User: What surface does this minibinder cover on its target, the vertebrate protein BRISC and BRCA1-A complex member 2?

Target: LCVCVREQVQYITQGYQKRREYIAAFLSHFGESIAEYDAEGFTKISLLLEGLEFFFMVHIVELPLYFPRDQPTFTFQSVYQYGSTGQPFVQVQKSYPYSPRWDGNEMAKRARVYFEEFSPQFREAAVANGKP

Starting binder: MSAEERRRLGQMQSGFLVEALKYLKRSPDASAEARRMVRRLVFEAFRLSLQEFERTLERVIARMSGREAAQVRRIYRRYLRPYRQ

Folding the sequences together gives this model.
Amino acid sequence: LCVCVREQVQYITQGYQKRREYIAAFLSHFGESIAEYDAEGFTKISLLLEGLEFFFMVHIVELPLYFPRDQPTFTFQSVYQYGSTGQPFVQVQKSYPYSPRWDGNEMAKRARVYFEEFSPQFREAAVANGKP
Amino acid sequence: MSAEERRRLGQMQSGFLVEALKYLKRSPDASAEARRMVRRLVFEAFRLSLQEFERTLERVIARMSGREAAQVRRIYRRYLRPYRQ
């Protein structure tokens, strides 16, 4: 009885299911580039990617409470350059092509395109503004 | 720790980890698990003191073959030595 009610409430948790779908799609699309992800709440995933002759990281932390209505933030992080306080150089991207109507697979495909297109700009910004 | 000290430590950690990851990608012995653990350490290293980093690195090395572990340790010494001087 109490177990059945708990299971029904879990069915109703739409945000959890959408975050899980998103993370699963990223695991499928990015494979060995995945550095870590949240296997309990599905709130974050981190990638180590390779562009033309450089590595960089992307953190998707945290998937918002009202995902997919609310767009995730991508944080690009340098492996090579640091900011003035000694932290790695980062750029946060909140304005990239996004639709809440895309399923997880489409979101992963679109994210891959965006990472590839943006990564040269990120490299240039890291070189110009960071310290090796 | 000052910003300069953190940058110096981070540069050593990142240089080592990138070289270690490149080695593991071409190693016939390397498990996907070991590669994943090194990738995760790239992400976390800037938050770790040298002592915490070394403790974590030993846990990662424990998942490698003897040959891989020996090579990763050799790479680490190559980066650590200049950092300490």

Model: It covers a patch of strands and the loops beside them. The target's Leu48, Phe55 and Met57 offer hydrophobic surface, Glu32, Glu36 and Glu50 add negative charge, and loops present Val79, Tyr82 and the terminal Pro132. The 85-residue binder lays two helices across this site. All structures and binding changes here are computational predictions, not experimental observations.

User: What does changing the binder's glutamine 11 to leucine do?

Model: It ranks about level with the start, which remains the current lead. On the first helix, Leu11 still rests against the target's Tyr82 and Pro132 but loses glutamine's hydrogen bond to the Pro132 backbone. That bond seems dispensable.

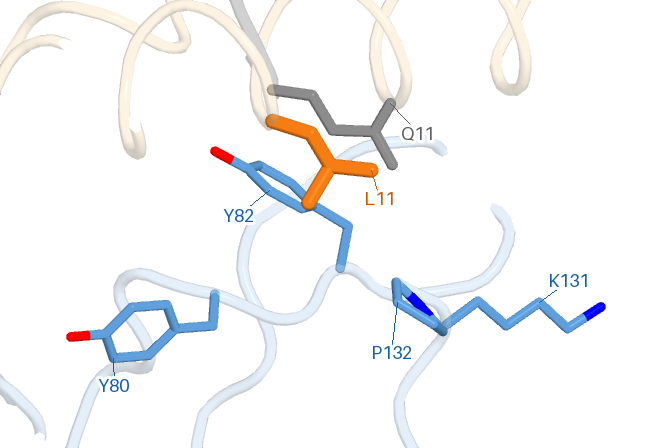
Glutamine 11 to leucine near the target's Tyr82 and Pro132, with the old side chain gray, the new one orange and target residues blue. In every panel, a dashed line is a polar contact in that particular model; the description keeps to bonds found in a majority of the models.

User: And arginine 6 to valine with arginine 36 to methionine?

Model: The pair ranks lower and is dropped. Val6 touches the target's Gly86 as arginine does, and position 36, on the second helix, has no stable partner either way. Two positive charges disappear, but the contacts don't explain the decline.

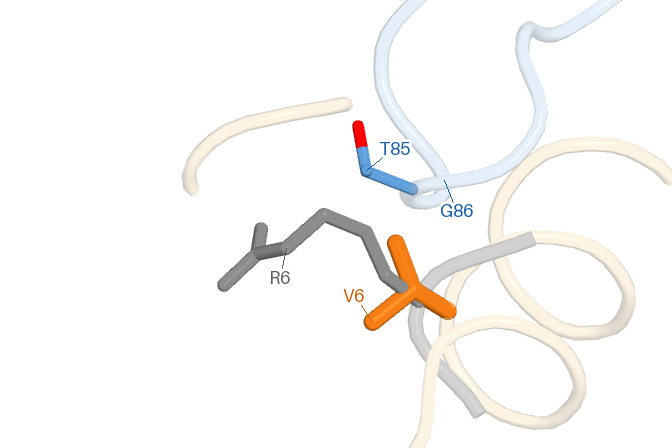
Arginine 6 to valine beside the target's Thr85 and Gly86.

User: What about arginine 35 to histidine with arginine 36 to phenylalanine?

Model: The prediction hardly moves, so neither is kept. Arg35's salt bridge to the target's Glu32 gives way to a glancing contact, while Phe36 only grazes the target's Ile34 and Ala35. The bridge appears not to be essential.

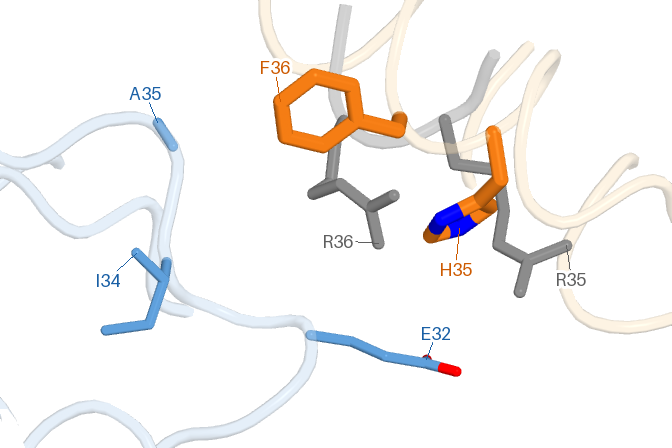
Arginine 35 to histidine and arginine 36 to phenylalanine, with the target's Glu32, Ile34 and Ala35.

User: How does lysine 25 to asparagine fare?

Model: It roughly ties with the current lead, which stays. Lys25 reaches from the first helix to form a salt bridge with the target's Glu50, whereas the shorter, neutral asparagine finds no lasting contact. Water competes for charged groups, which may explain why this pairing adds little.

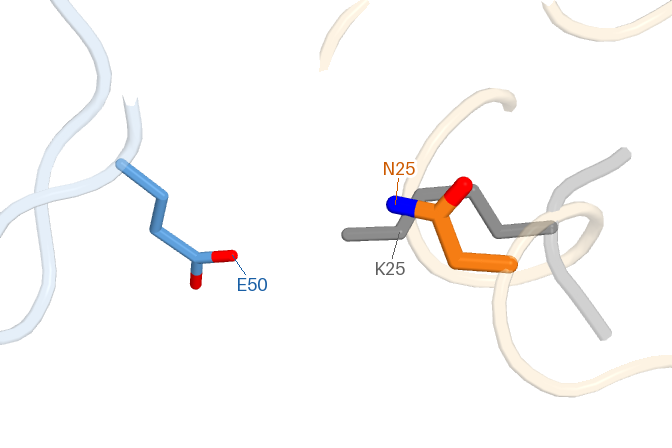
Lysine 25 to asparagine near the target's Glu50.

User: What happens with glycine 10 to tryptophan and valine 42 to arginine?

Model: The design comes out far behind in the prediction and is discarded. It cannot be placed reliably on the target. In the current lead, Gly10's backbone hydrogen-bonds to the target's Tyr82, and Val42 sits against the target's Leu48. A bulky ring could obstruct the first contact, and a charge could spoil the second, but this round cannot separate them.

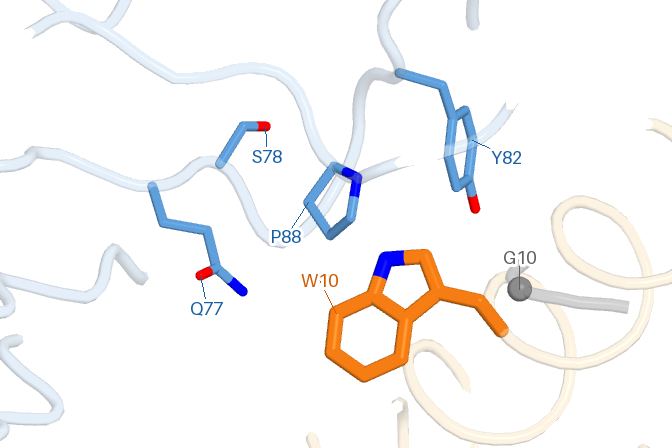
Glycine 10 to tryptophan among the target's Gln77, Ser78, Tyr82 and Pro88.

User: And glutamine 11 to lysine with phenylalanine 43 to tyrosine?

Model: This pair comes out far ahead in the prediction and becomes the current lead. Lys11 stays against the target's Tyr82 but lets go of Pro132. On the second helix, Tyr43 covers the same target residues as phenylalanine: Glu36, Ser46, Met57 and His59. The binder's Arg39 also gains packing against the target's Ser33 and Ile34. Tyrosine's hydroxyl plausibly suits its partly polar surroundings, though the gain belongs to the two substitutions together.

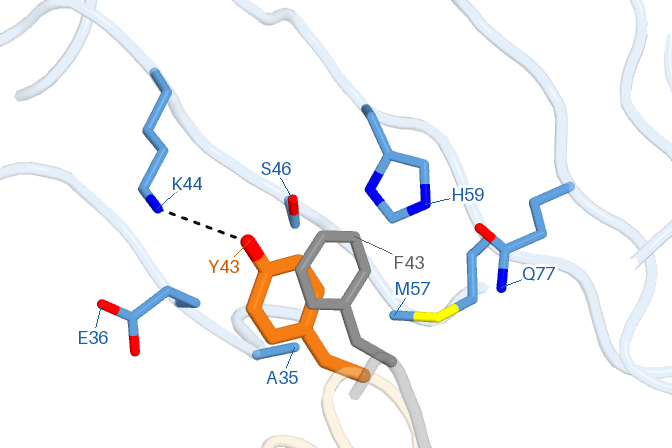
Phenylalanine 43 to tyrosine with the target's Glu36, Ser46, Met57 and His59.

User: What does lysine 22 to methionine do on that background?

Model: The ranking is essentially unchanged, and lysine stays. Either side chain leans from the first helix onto the target's Phe55, so lysine's carbon chain may already supply enough nonpolar contact. Elsewhere, the binder's Lys11 loses its packing against the target's Tyr82.

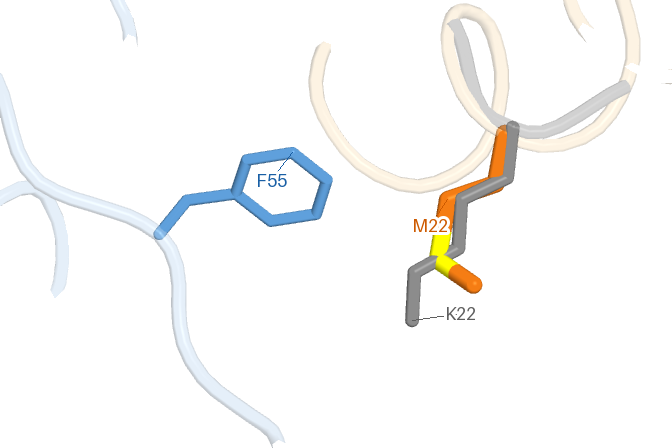
Lysine 22 to methionine beside the target's Phe55.

User: How about arginine 39 to lysine with phenylalanine 46 to tyrosine?

Model: Together they are predicted to impair binding and are set aside. Both lie on the second helix. Arg39 hydrogen-bonds to the target's backbone at Glu32 and Ile34 and forms a salt bridge with Glu32; lysine keeps only the Glu32 backbone bond and part of the packing. Tyr46 retains the target's Pro88 but loses Gln87, and the binder's Arg7 sits near the target's similarly charged Lys131. Which change matters is unresolved.

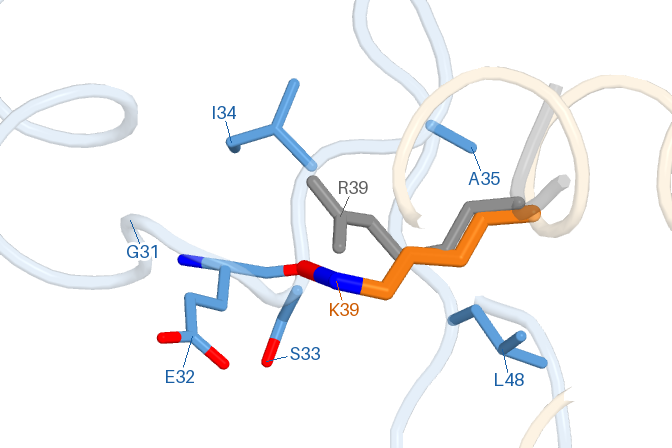
Arginine 39 to lysine near the target's Glu32, Ile34, Ala35 and Leu48.

User: And arginine 7 to glycine with arginine 39 to tyrosine?

Model: That design ranks far worse and is dropped, with no dependable bound arrangement to inspect. Glycine removes the side chain resting on the target's Tyr82 and may loosen the first helix, while a rigid ring may fit poorly at position 39. Either could be responsible.

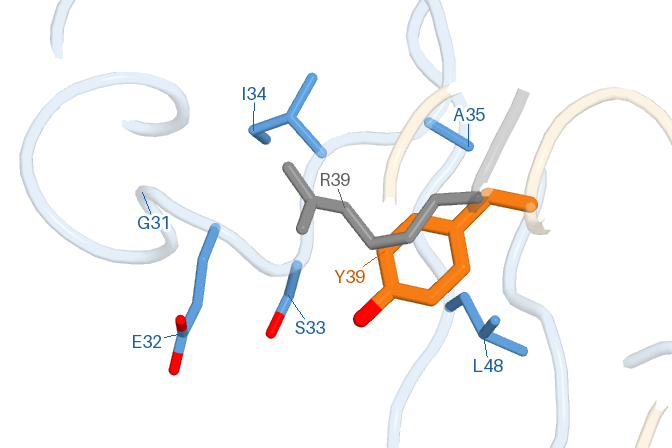
Arginine 39 to tyrosine with the target's Glu32, Ile34, Ala35 and Leu48.

User: What about lysine 11 to glutamine with valine 42 to threonine?

Model: The result is about even, leaving the current lead in place. Gln11 recovers its packing and hydrogen bond with the target's Pro132. Thr42, shaped much like valine, still meets the target's Leu48, which the binder's Leu21 now touches too. Reverting position 11 without a loss points toward Tyr43 as the source of the earlier gain, although the threonine prevents a clean comparison.

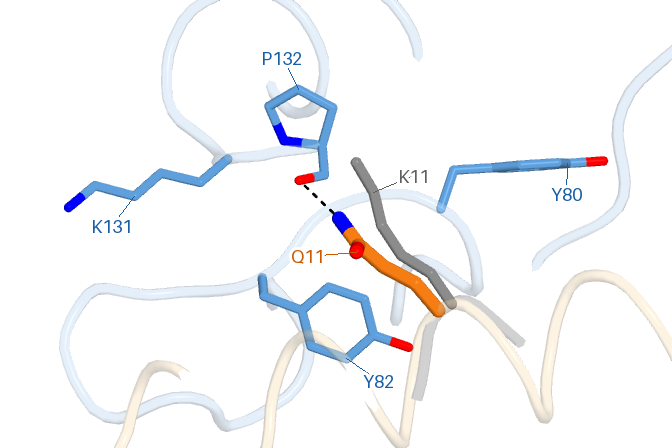
Lysine 11 to glutamine beside the target's Tyr82 and Pro132.

User: How does glutamate 4 to leucine do?

Model: It ranks about the same and is not adopted. Neither residue, near the start of the first helix, holds a contact with the target.

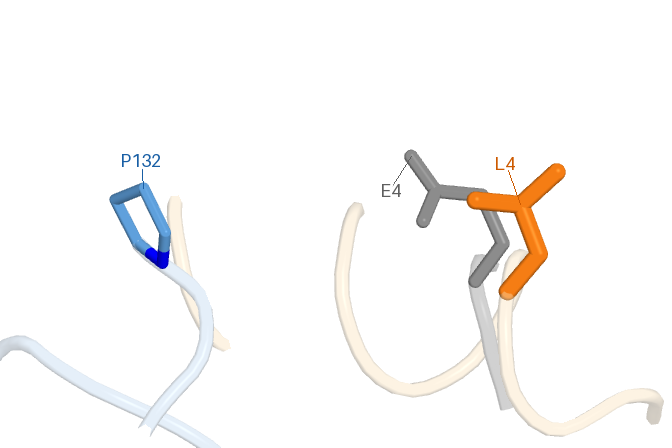
Glutamate 4 to leucine, shown with the target's Pro132.

User: And alanine 3 to histidine with phenylalanine 46 to methionine?

Model: They finish level with the current lead, which is retained. His3 keeps alanine's contact with the target's Thr85 and adds a hydrogen bond to the Ser84 backbone. Met46 holds the target's Pro88 but loses Gln87. The binder's Val18 also picks up the target's Val79, while its Arg7 approaches the target's positive Lys131. These changes may be minor or may cancel.

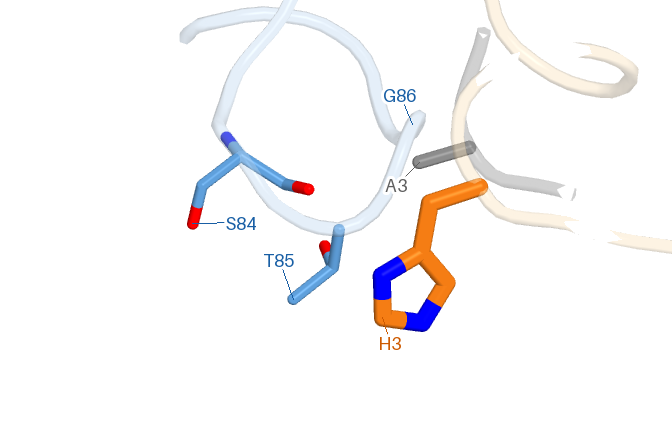
Alanine 3 to histidine near the target's Ser84, Thr85 and Gly86.

User: What comes of arginine 6 to tyrosine with lysine 25 to arginine?

Model: The pair ranks worse and is not carried forward. Tyr6 still touches the target's Gly86, and Arg25 preserves the bridge to the target's Glu50 while adding contact with Phe55, so the contacts offer no clear cause. Both rounds replacing Arg6 fall behind, but each includes another substitution.

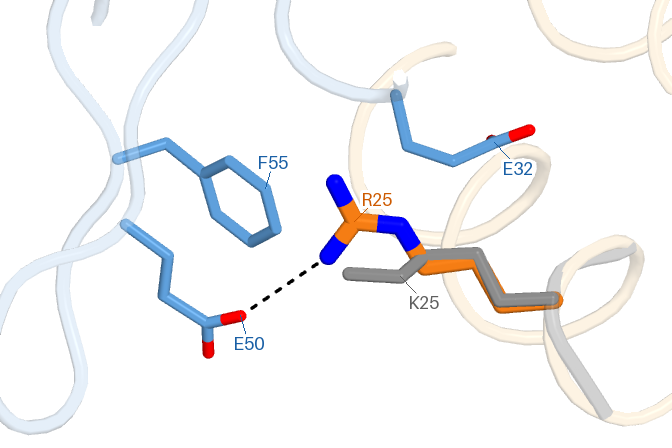
Lysine 25 to arginine with the target's Glu32, Glu50 and Phe55.

User: What about serine 14 to asparagine?

Model: It is predicted to improve binding, and this design becomes the current lead. In the previous lead, Ser14, midway along the first helix, simply rests against the target's Val79. Asn14 adds hydrogen bonds to that residue's backbone and to the target's Tyr82, and the binder's Arg6 gains one to the target's Thr85 backbone. Serine makes the same Val79 and Tyr82 bonds in the starting design, so the longer amide may just reach them more comfortably.

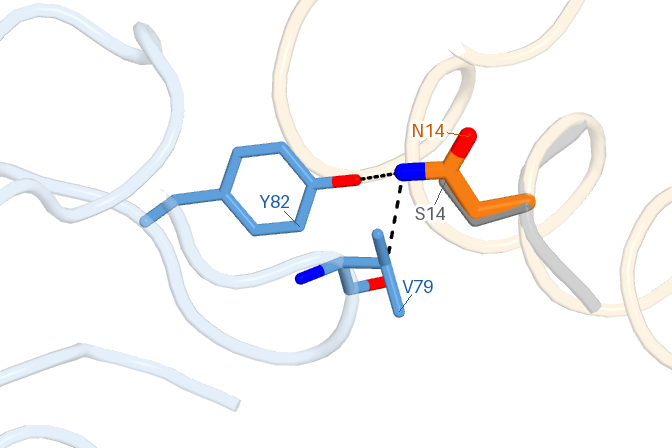
Serine 14 to asparagine beside the target's Val79 and Tyr82.

User: And arginine 7 to glutamate with leucine 24 to phenylalanine?

Model: This combination ranks far lower and is rejected. In the current lead, Arg7 lies against the target's Tyr82 and Lys131 and hydrogen-bonds to the Pro132 backbone. Glu7 gains a salt bridge with Lys131 but loses that bond, and the binder's Arg6 loses its bond to the target's Thr85. Position 24 makes no sustained contact either way, though the binder's Leu21 now meets the target's Leu48. A new salt bridge is no guarantee of progress.

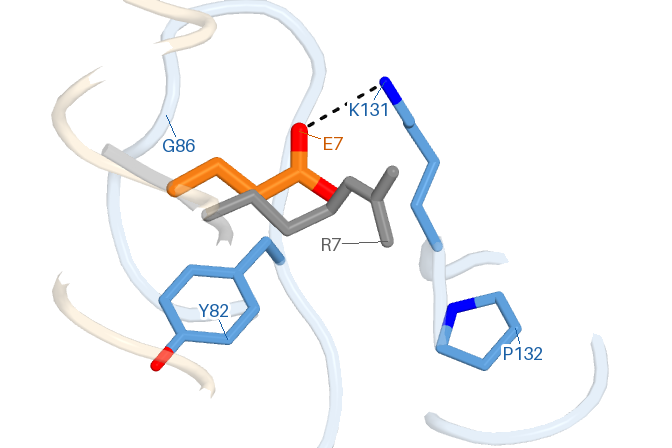
Arginine 7 to glutamate near the target's Tyr82, Lys131 and Pro132.

User: How does valine 18 to tryptophan fare?

Model: It is predicted to impair binding severely, so valine stays. Val18 sits on the first helix against the target's Phe55, and with tryptophan no trustworthy complex emerges. The likely reason is too little room for the double ring, however hydrophobic it is.

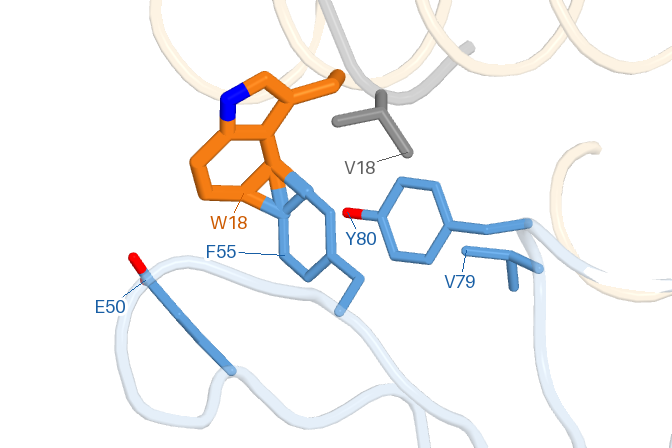
Valine 18 to tryptophan among the target's Glu50, Phe55, Val79 and Tyr80.

User: What about arginine 7 to glutamate with arginine 39 to lysine?

Model: They come out far behind in the prediction, and neither is kept. Glu7 again pairs with the target's Lys131 and lacks the Pro132 bond. Lys39 gives up the target's Ile34 backbone bond and Glu32 salt bridge. The backbone of the binder's Lys11 also loses its hydrogen bond to the target's Tyr82.

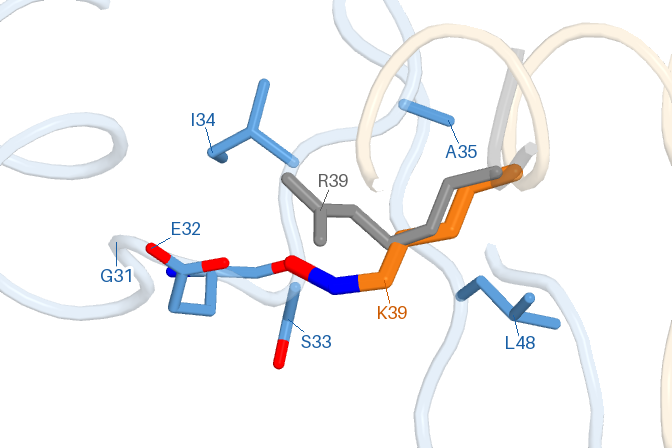
Arginine 39 to lysine beside the target's Glu32, Ser33, Ile34 and Leu48.

User: And arginine 39 to isoleucine?

Model: It ranks on a par with the current lead, which stands. Isoleucine loses all of arginine's polar bonds yet keeps contact with the target's Ala35 and Leu48. The binder's Tyr43 gains the target's Ala35, while its Val42 loses the target's Met57. Compact hydrophobic packing can apparently replace the polar network, so missing bonds alone cannot explain the rounds with lysine or tyrosine here.

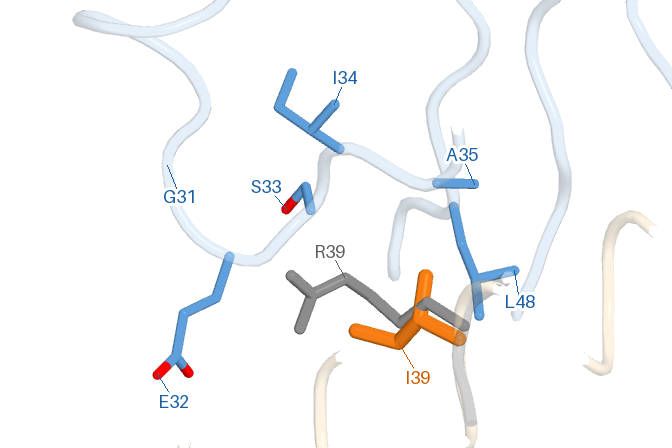
Arginine 39 to isoleucine with the target's Glu32, Ala35 and Leu48.

User: What does arginine 7 to glutamate do alone?

Model: It ranks lower, and arginine stays. Glu7 still touches the target's Tyr82 and Lys131 but cannot donate the hydrogen bond to Pro132, and the binder's Lys11 again loses its backbone bond to the target's Tyr82. Those losses may explain the cost. Both paired versions fall further, suggesting that Phe24 and Lys39 each add a penalty alongside Glu7, although Phe24 has no contact to account for it.

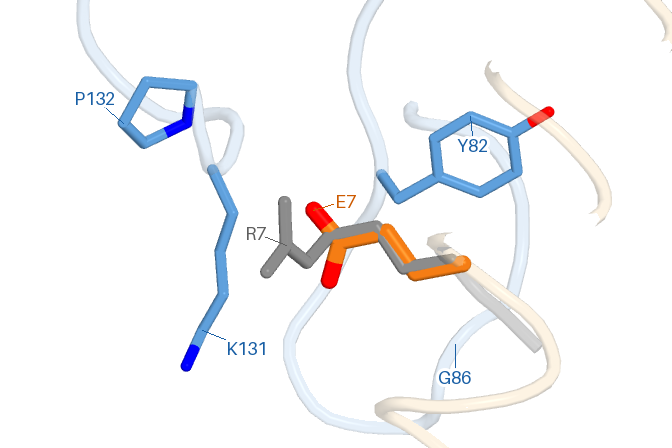
Arginine 7 to glutamate with the target's Tyr82, Gly86, Lys131 and Pro132.

User: Which design is best overall?

Model: The one carrying glutamine 11 to lysine, serine 14 to asparagine and phenylalanine 43 to tyrosine. It ranks far higher than the start, and its interface is predicted with confidence.

Final binder: MSAEERRRLGKMQNGFLVEALKYLKRSPDASAEARRMVRRLVYEAFRLSLQEFERTLERVIARMSGREAAQVRRIYRRYLRPYRQ

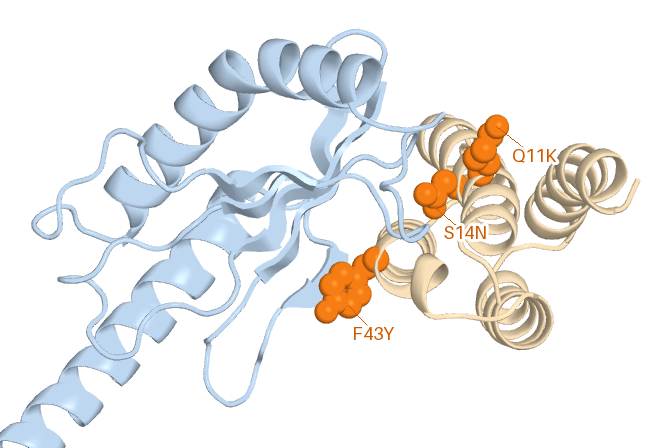
The whole final complex, with the target pale blue, the binder pale orange and the side chains that differ from the start as orange spheres.

User: What does this target want from a binder?

Model: On the first helix, the predictions favor hydrogen-bond donors that reach the target's loops: Asn14 for the target's Val79 and Tyr82, and Arg7 for its Pro132. They also favor a modest hydrophobic side chain at binder position 18, against the target's Phe55. Keeping the binder's Gly10 and Arg6 looks prudent, though that evidence comes from paired substitutions.

On the second helix, they favor Tyr43, introduced together with Lys11, over the target's Glu36, Ser46, Met57 and His59. Beside the target's Leu48, binder position 39 accepts arginine or isoleucine, and position 42 appears to accept valine or threonine. Binder position 11 is tolerant, and the salt bridges from positions 25 and 35 seem optional.

The predictions argue against tryptophan at binder position 18 and glutamate at 7. Less directly, they disfavor bulk at 10, arginine at 42, glycine at 7, phenylalanine at 24, and lysine or tyrosine at 39.